# Minibinder variants against the Prevotella amnii ISXO2-like transposase domain-containing protein

Target sequence: MIYYYYQNPNSITHKDIIDNKLIKSRFIYSINTYANAVKRVEGHIKYEAWALWKLYRCMFSVRYYAKGTKFENLVEIIIKQVHNKYWKKVKKNNNLSLTQKSFMYFFMSFPQFYKILLFIH

Starting binder: MSSSSSSSAEREQMKIILIFQLTMLKILLKETKSPEIRRRIERALEIVRRIMASVEPGGDREEIEEKILDSMDPLEDIRDDFLEDRRRRRS

A model of the two together, with the target as the first chain:
């Protein structure tokens, strides 16, 4: 409860208008942070699954908040590069379920399902 | 019991994911104006349908899951080419 009352920015601050400087520094930094976490845990299959899941969840969030901003195209380029780099590792990781892998792929990669699933995009 | 074989619940999940792929490909098939992209979509549909038919009791779960995941890879290329083709065409 406290989080939602104090943190109502999840829906308002991040959706409405985000300063271009804040988006670039915070969103790109967040993606890089999780990508670096994947590199640090490489070869530790259980920790790697957790890091990959977090990386993809971060990219989902960044895409959502970048929608309608001037960073939308830059964010899409970065997300595609990161997804292309890590997708094979996601597929081969036995600590991620088929369902998790499928959602990671479809939410990242398929624009009409992206529209359908979120339907405000 | 074999750890590589699939349960009824796992096979149902596999089929749901495959149906989702078919739905995505059929949407693209309806929307594409390119004969080349249409042919690639039709080949992808054939592959997904073959995987769907192979989801049976006694099948190797890991092998089938790998095929399901690998069948997704062409979808990204098809998506990219569809979007590029649409951008070049006058709406």
């Amino acid at each position: 409860m406290i989080y939602y009352y104090y943190q109502n920015p999840n829906s308002i601050t991040h959706k409405d208008i985000i300063d271009n400087k804040l988006i670039k520094s915070r969103f790109i930094y967040s993606i890089n942070t999780y990508a670096n976490a994947v590199k640090r845990v490489e070869g530790h299959i259980k920790y790697e699954a957790w890091a990959l899941w977090k990386l993809y969840r971060c990219m989902f969030s960044v895409r959502y908040y970048a929608k309608g901003t001037k960073f939308e195209n830059l964010v899409e380029i970065i997300i595609k590069q990161v997804h292309n780099k890590y997708w094979k590792k996601v597929k081969k990781n036995n600590n991620l379920s088929l369902t998790q892998k499928s959602f990671m792929y479809f939410f990242m990669s398929f624009p009409q399902f992206y529209k359908i699933l979120l339907f405000i995009h | 019991m074999s750890s590589s074989s699939s349960s009824s619940a796992e096979r149902e999940q596999m089929k749901i994911i495959l149906i989702f792929q078919l739905t995505m490909l059929k949407i693209l098939l309806k929307e594409t104006k390119s004969p080349e992209i249409r042919r690639r979509i039709e080949r992808a549909l054939e592959i997904v349908r073959r995987i769907m038919a192979s989801v049976e009791p006694g099948g190797d779960r890991e092998e089938i899951e790998e095929k399901i995941l690998d069948s997704m890879d062409p979808l990204e290329d098809i998506r990219d080419d569809f979007l590029e083709d649409r951008r070049r065409r006058r709406s």

All structures and outcomes here are computed predictions, not measurements.

## M24I/E65F/I68M/M72W

In the starting design, M24 on helix 1 rests against target F106, F110 and F113. On helix 3, E65 and I68 touch target L98, while M72 lies against target S102, Y105 and F106 and makes a backbone hydrogen bond to Y105.

Due to these changes, the predicted interaction is severely undermined. No reliable complex emerges. The bulky aromatics may crowd helix 3 off the target, but no single change can be blamed. The starting design remains the current lead.

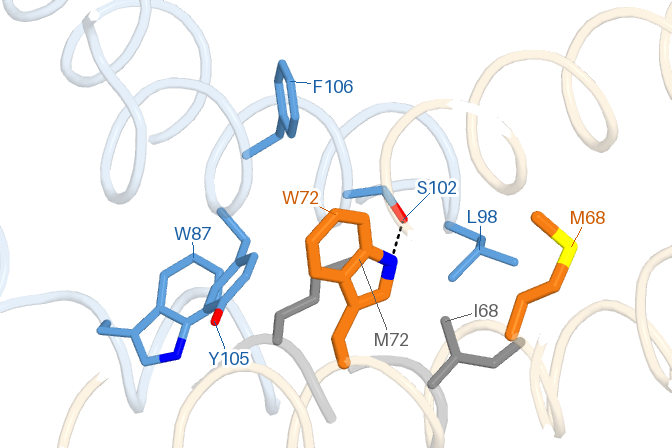
M72W and I68M near target W87, L98, S102, Y105 and F106, with old side chains gray, new ones orange and target residues blue. In every panel, a dashed line is a polar contact in that particular model; only those that persist from model to model count as bonds in the text.

## M24I

This variant changes only M24, the methionine facing target F106, F110 and F113.

With M24I, the binder is expected to bind more tightly. I24 keeps the same partners, and binder I16 and F20 newly reach target I120 and I116, respectively. A shorter, less flexible hydrophobic side chain probably lets helix 1 settle closer. This variant becomes the current lead.

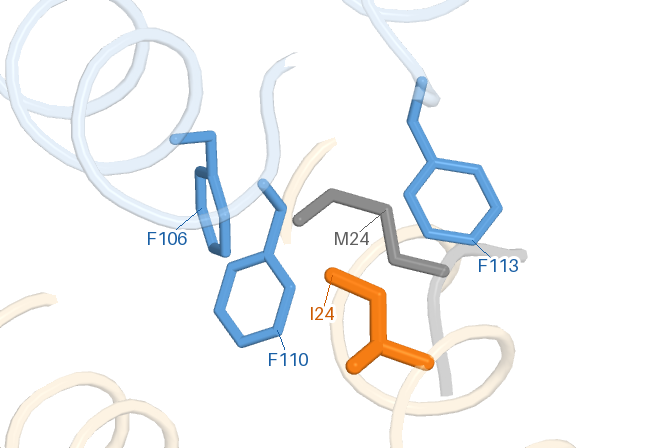
M24I beside target F106, F110 and F113.

## L75Q

L75, on helix 3 of the current lead, contacts target F106 and F110.

Flag on L75Q: possible large affinity loss. The model cannot place the binder with confidence. In this setting, a polar amide probably substitutes poorly for leucine against the aromatic rings. The change is dropped.

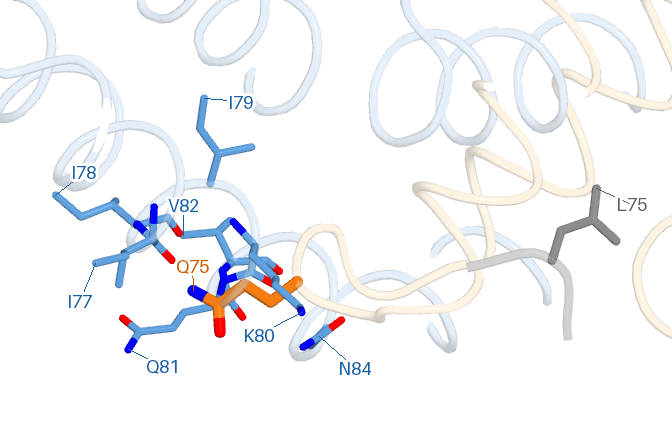
L75Q overlaid on the earlier pose, with target I77, I78, I79, K80, Q81, V82 and N84.

## R79Y

R79, on helix 3, lies against target S109 and F110 and hydrogen-bonds to the S109 backbone. It also sits near the like charge of target K80.

The predicted effect of R79Y on binding is strongly negative. Y79 touches target F110 and hydrogen-bonds to Q112, but leaves S109. Binder E76 gains a salt bridge to target K80 while losing its bond to H83, and the Q13 bond to target T99 and L75 contact with target F106 disappear. With these neighbours, tyrosine seems to shift the interface unfavorably. The current lead stands.

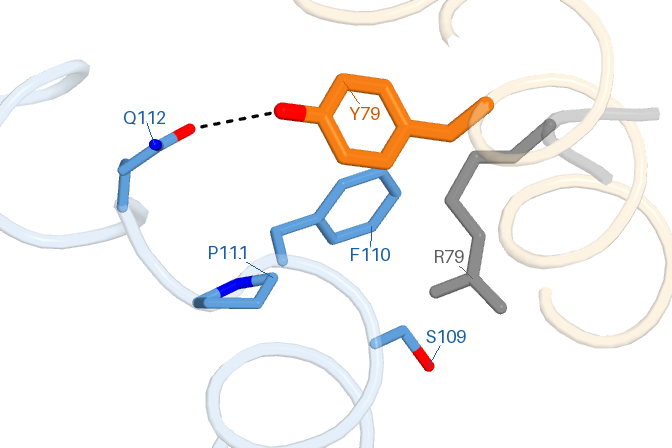
R79Y beside target S109, F110, P111 and Q112.

## E76K

E76, on helix 3, hydrogen-bonds to target H83 and S109, makes a backbone bond to Y105, and leans on Y105 and S109.

Due to E76K, the modelled interaction is undermined. Lysine keeps the packing and backbone bond but loses the bonds to H83 and S109. It also brings a positive charge near target K80, and that repulsion is a likely contributor. The change is not kept.

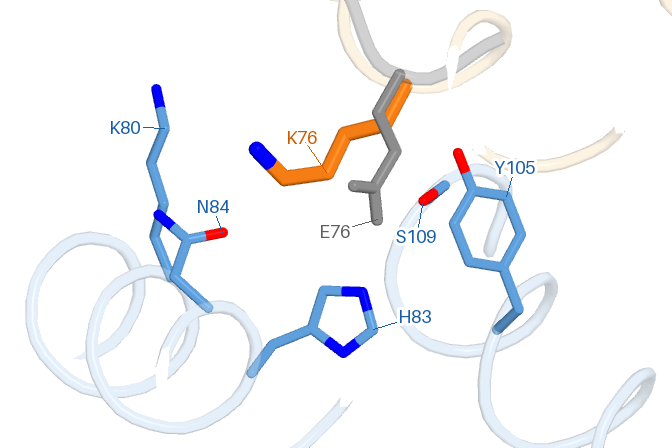
E76K among target K80, H83, N84, Y105 and S109.

## F20E/I27L/D73H/L75P

On helix 1, F20 sits among target F106, F113, I116, L117 and I120, and I27 touches F113. On helix 3, D73 hydrogen-bonds to target W87 and forms a salt bridge with K91, while L75 meets target F106 and F110.

With these changes, the binder is expected to bind far less tightly. No dependable binding mode is found. A carboxylate in a hydrophobic patch, a lost salt bridge and a proline within a helix are all plausible causes. The current lead is unchanged.

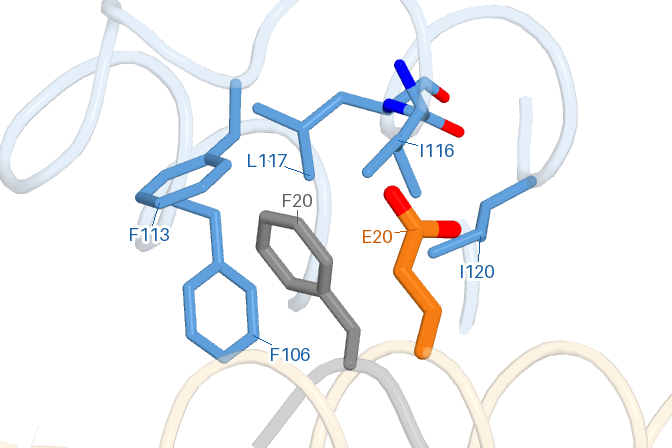
F20E overlaid on the earlier pose, with target F106, F113, I116, L117 and I120.

## I17V/E65N/L75F/D80E

I17, on helix 1, contacts target L98 and S102. E65 also touches L98, L75 meets target F106 and F110, and binder D80 forms a salt bridge with target K80.

Flag on this set: possible large affinity loss. Yet most contacts survive: V17 adds target T99, F75 adds Y105, and E80 keeps the salt bridge. N65 only grazes target L98, and binder Q13 loses its hydrogen bond to T99. These differences do not explain so large a drop. The variant is set aside.

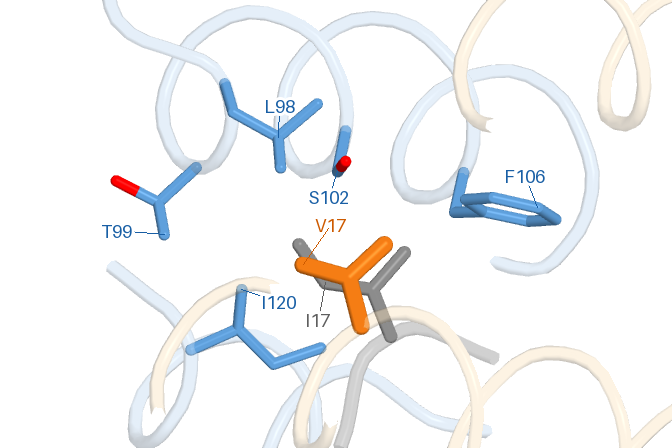
I17V with target L98, T99, S102, F106 and I120.

## F20Y/I27L/I68V/D80L

F20 occupies the hydrophobic patch between target F106 and I120, I27 touches target F113, I68 touches target L98, and binder D80 pairs with target K80.

The predicted effect of these changes on binding is strongly negative. The placement becomes uncertain. Leucine cannot form the salt bridge, and the tyrosine hydroxyl may fit poorly, though neither is tested alone. None of the changes carries forward.

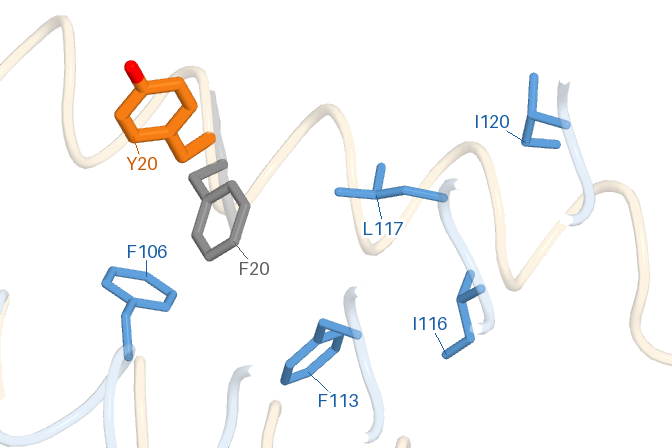
F20Y among target F106, F113, I116, L117 and I120.

## E65Y/L69D/M72I/R79Q

These positions run along helix 3. E65 touches target L98; L69 touches K91, L98 and K101; M72 lies against S102, Y105 and F106; and R79 meets S109 and F110.

Due to this set, the predicted interaction is badly undermined. No convincing complex forms in the model. Aspartate removes a hydrophobic surface at binder position 69, and branched isoleucine may lack methionine's reach at 72. The current lead holds.

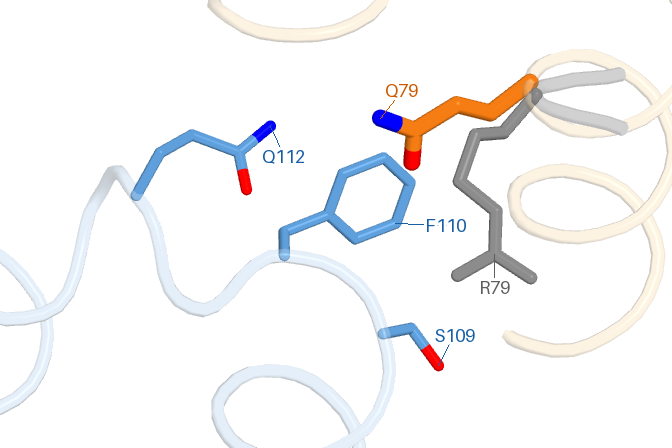
R79Q overlaid on the earlier pose, with target S109, F110 and Q112.

## I16M/I17L/E65L/D73L

I16 touches target I120, I17 touches L98 and S102, and E65 touches L98. D73 makes polar bonds to target W87 and K91.

With these changes, the binder is expected to bind much less tightly. Its position on the target is unresolved. Losing D73's bonds is a plausible cause, although altered packing around target L98 could also matter. The variant is discarded.

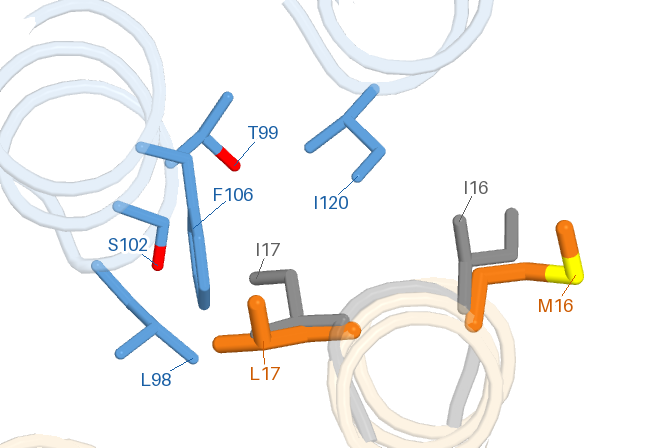
I17L and I16M overlaid on the earlier pose, with target L98, T99, S102, F106 and I120.

## F20I/Q21I/D73W/D80Q

F20 and Q21 both contact target F106, with F20 extending to the patch around I120. Binder D73 and D80 form salt bridges with target K91 and K80, respectively.

Flag on this combination: possible large affinity loss. The model offers no trustworthy arrangement. Both salt bridges are removed while helix 1 is reshaped, and the added hydrophobic side chains apparently do not compensate. The current lead stays.

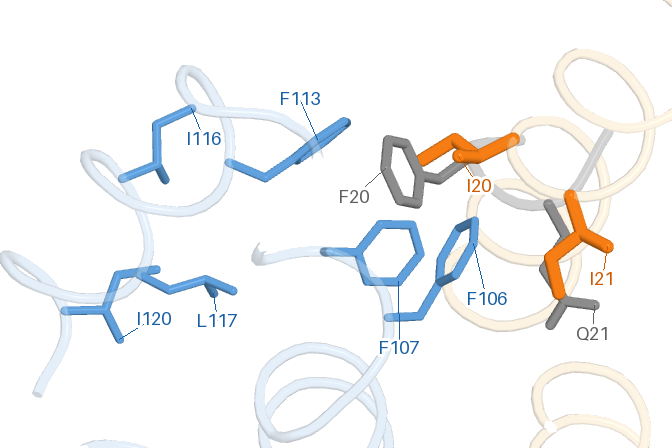
F20I and Q21I near target F106, F107, F113, I116, L117 and I120.

## I17V/F20K/E76M/R79Y

I17 contacts target L98 and S102, and F20 sits between target F106 and I120. E76 bonds to target H83, Y105 and S109, while R79 meets S109 and F110.

The predicted effect of these changes on binding is positive. V17 keeps its partners. K20 lays its aliphatic stem against target F106, L117 and I120 and hydrogen-bonds to S102 and H121. M76 retains the packing on target Y105 and S109, and Y79 spreads over F110, Q112 and F113, hydrogen-bonding to Q112.

R79Y alone is predicted to weaken binding, so its value appears to depend on context, perhaps on the neighbouring M76. No change can take sole credit. All four carry forward in the new current lead.

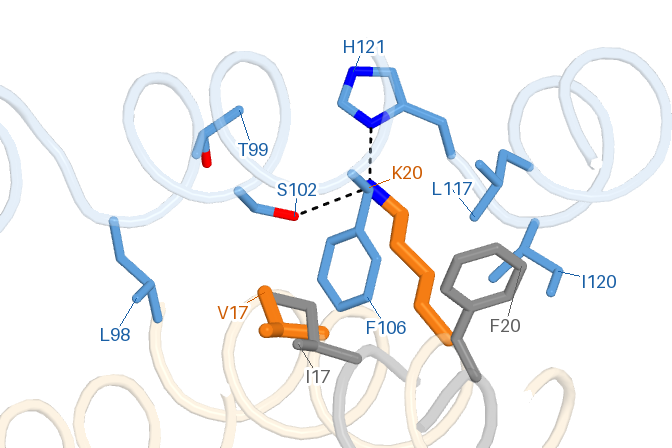
F20K and I17V with target L98, T99, S102, F106, L117, I120 and H121.

## K20H/I27F/L28K/M76I

K20 bonds to target S102 and H121 and lies along F106, L117 and I120. I27 contacts target F113, which L28 only brushes, and M76 rests on target Y105 and S109.

Due to these changes, the modelled interaction is greatly undermined. No clear docking position remains. Histidine and isoleucine may lack the reach of the flexible chains they replace, and F27 may crowd target F113. The changes are dropped.

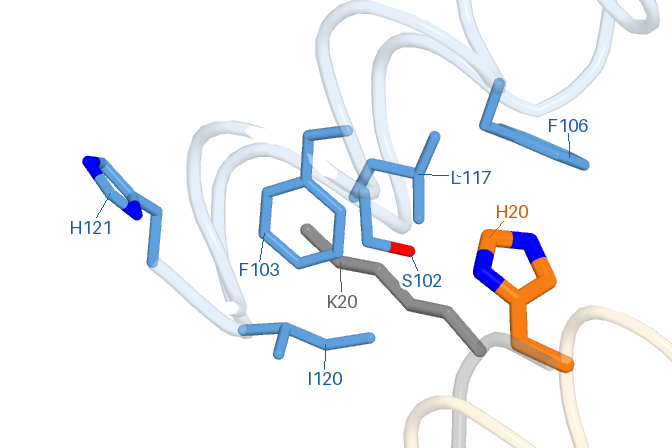
K20H among target S102, F103, F106, L117, I120 and H121.

## Q21I/I24M/M76R/Y79R

Q21 touches target F106, and I24 meets F106, F110 and F113. M76 rests on target Y105 and S109, and Y79 covers F110, Q112 and F113.

With this set, the binder is expected to bind far less tightly. I21 and M24 keep the same partners. R76 bonds to target N84 but no longer packs against Y105 and S109, and R79 trades Q112 and F113 for S109. Reduced packing, positive charge near target K80 and the reversal of M24I probably add up. The current lead is retained.

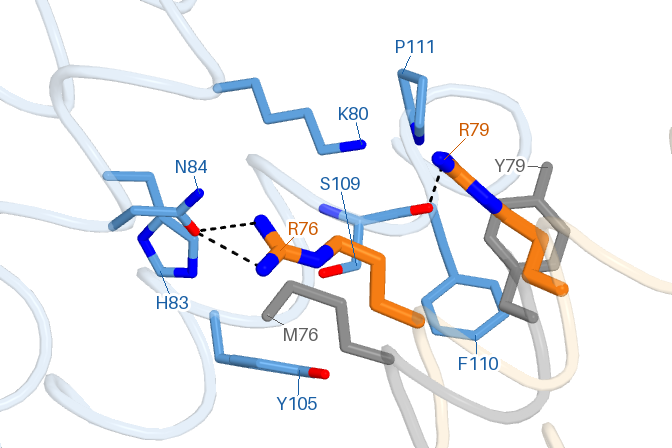
Y79R and M76R near target K80, H83, N84, Y105, S109, F110 and P111.

## T23I/L28M/L75Q/L83A

On helix 1, T23 contacts target I116 and I120, and L28 brushes F113. On helix 3, L75 meets target F106 and F110, and binder L83 grazes target Q112.

Flag on these changes: possible affinity gain. I23 contacts target I120, M28 now reaches F113, Q75 hydrogen-bonds to Y105, and A83 stays peripheral. Binder I24 and I27 add contacts with target L117 and I116, respectively.

L75Q alone fares badly in the earlier lead. Here, fuller hydrophobic coverage by helix 1 and Y79 may free position 75 for a polar role, though the contributions are not separated. This variant becomes the current lead.

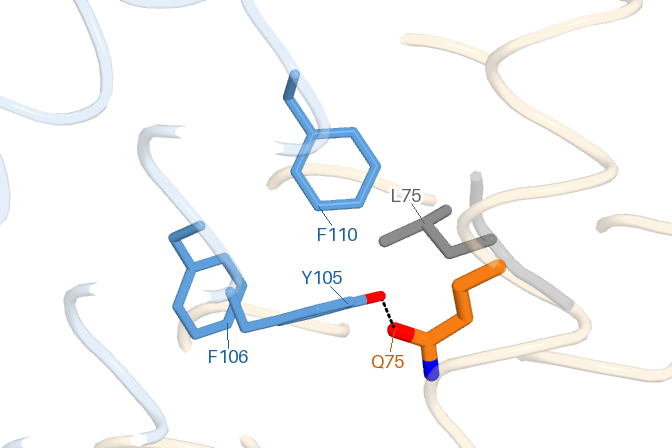
L75Q beside target Y105, F106 and F110.

## I24H/Q75F/Y79I/F82I

I24 contacts target F106, F110, F113 and L117, and Q75 bonds to Y105. Y79 spans target S109 through F113, and F82, further along helix 3, touches F113.

The predicted effect of these changes on binding is strongly negative. H24 loses target F113 and L117, F75 touches Y105 without the hydrogen bond, I79 keeps only S109, and I82 makes no stable contact. Uncovering the target loop around F113 is the likely cause. The variant is not kept.

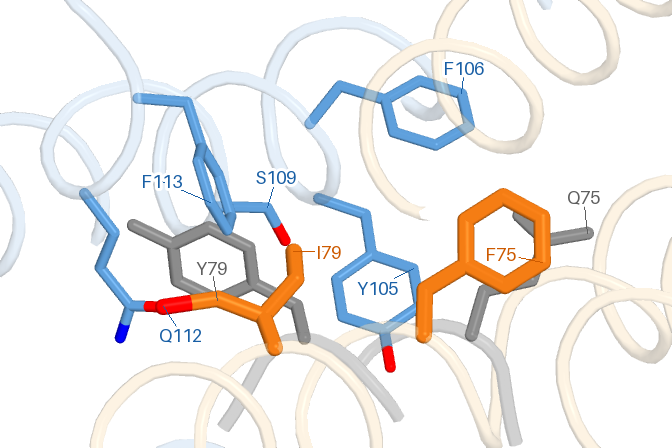
Y79I and Q75F, with the old binder overlaid on the new pose, near target Y105, F106, S109, Q112 and F113.

## The overall best design

The best design carries I17V/F20K/T23I/M24I/L28M/L75Q/E76M/R79Y/L83A. Its interface is modelled with confidence, and it is predicted to bind far better than the starting design.

Final binder: MSSSSSSSAEREQMKIVLIKQLIILKIMLKETKSPEIRRRIERALEIVRRIMASVEPGGDREEIEEKILDSMDPQMDIYDDFAEDRRRRRS

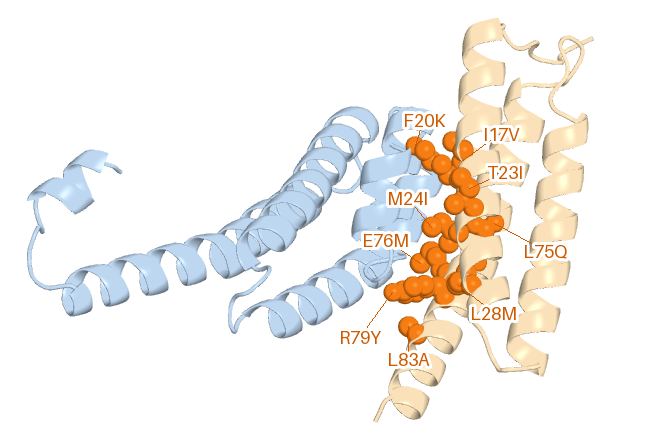
The final complex, with the target pale blue, the binder pale orange and side chains that differ from the start as orange spheres.

## What the predictions favor

The predictions favor hydrophobic coverage of target F106, F110, F113, I116, L117 and I120 by binder helix 1. Isoleucine at 24 has the clearest support, flanked by I23, I27 and M28, with V17 reaching target L98 and F106. Position 20 accommodates phenylalanine or a long lysine stem; K20's hydrogen bonds do not persist in the final model.

On helix 3, the favored arrangement places flexible M72 and M76 against target W87 and Y105, and aromatic Y79 and F82 on the loop around F113. Acidic D73 and D80 pair with target K91 and K80, while Q13 and R86 add hydrogen bonds to target T99 and Q112. Y79 and Q75 are favored only in combination with other changes, since each alone is predicted to weaken binding sharply.

The predictions argue against positive charge at binder position 76 and, less directly, against replacing M72, removing the acids at 73 and 80, or shrinking the aromatics that cover target F113. That weaker evidence comes from grouped changes, which leave the cost of each one uncertain.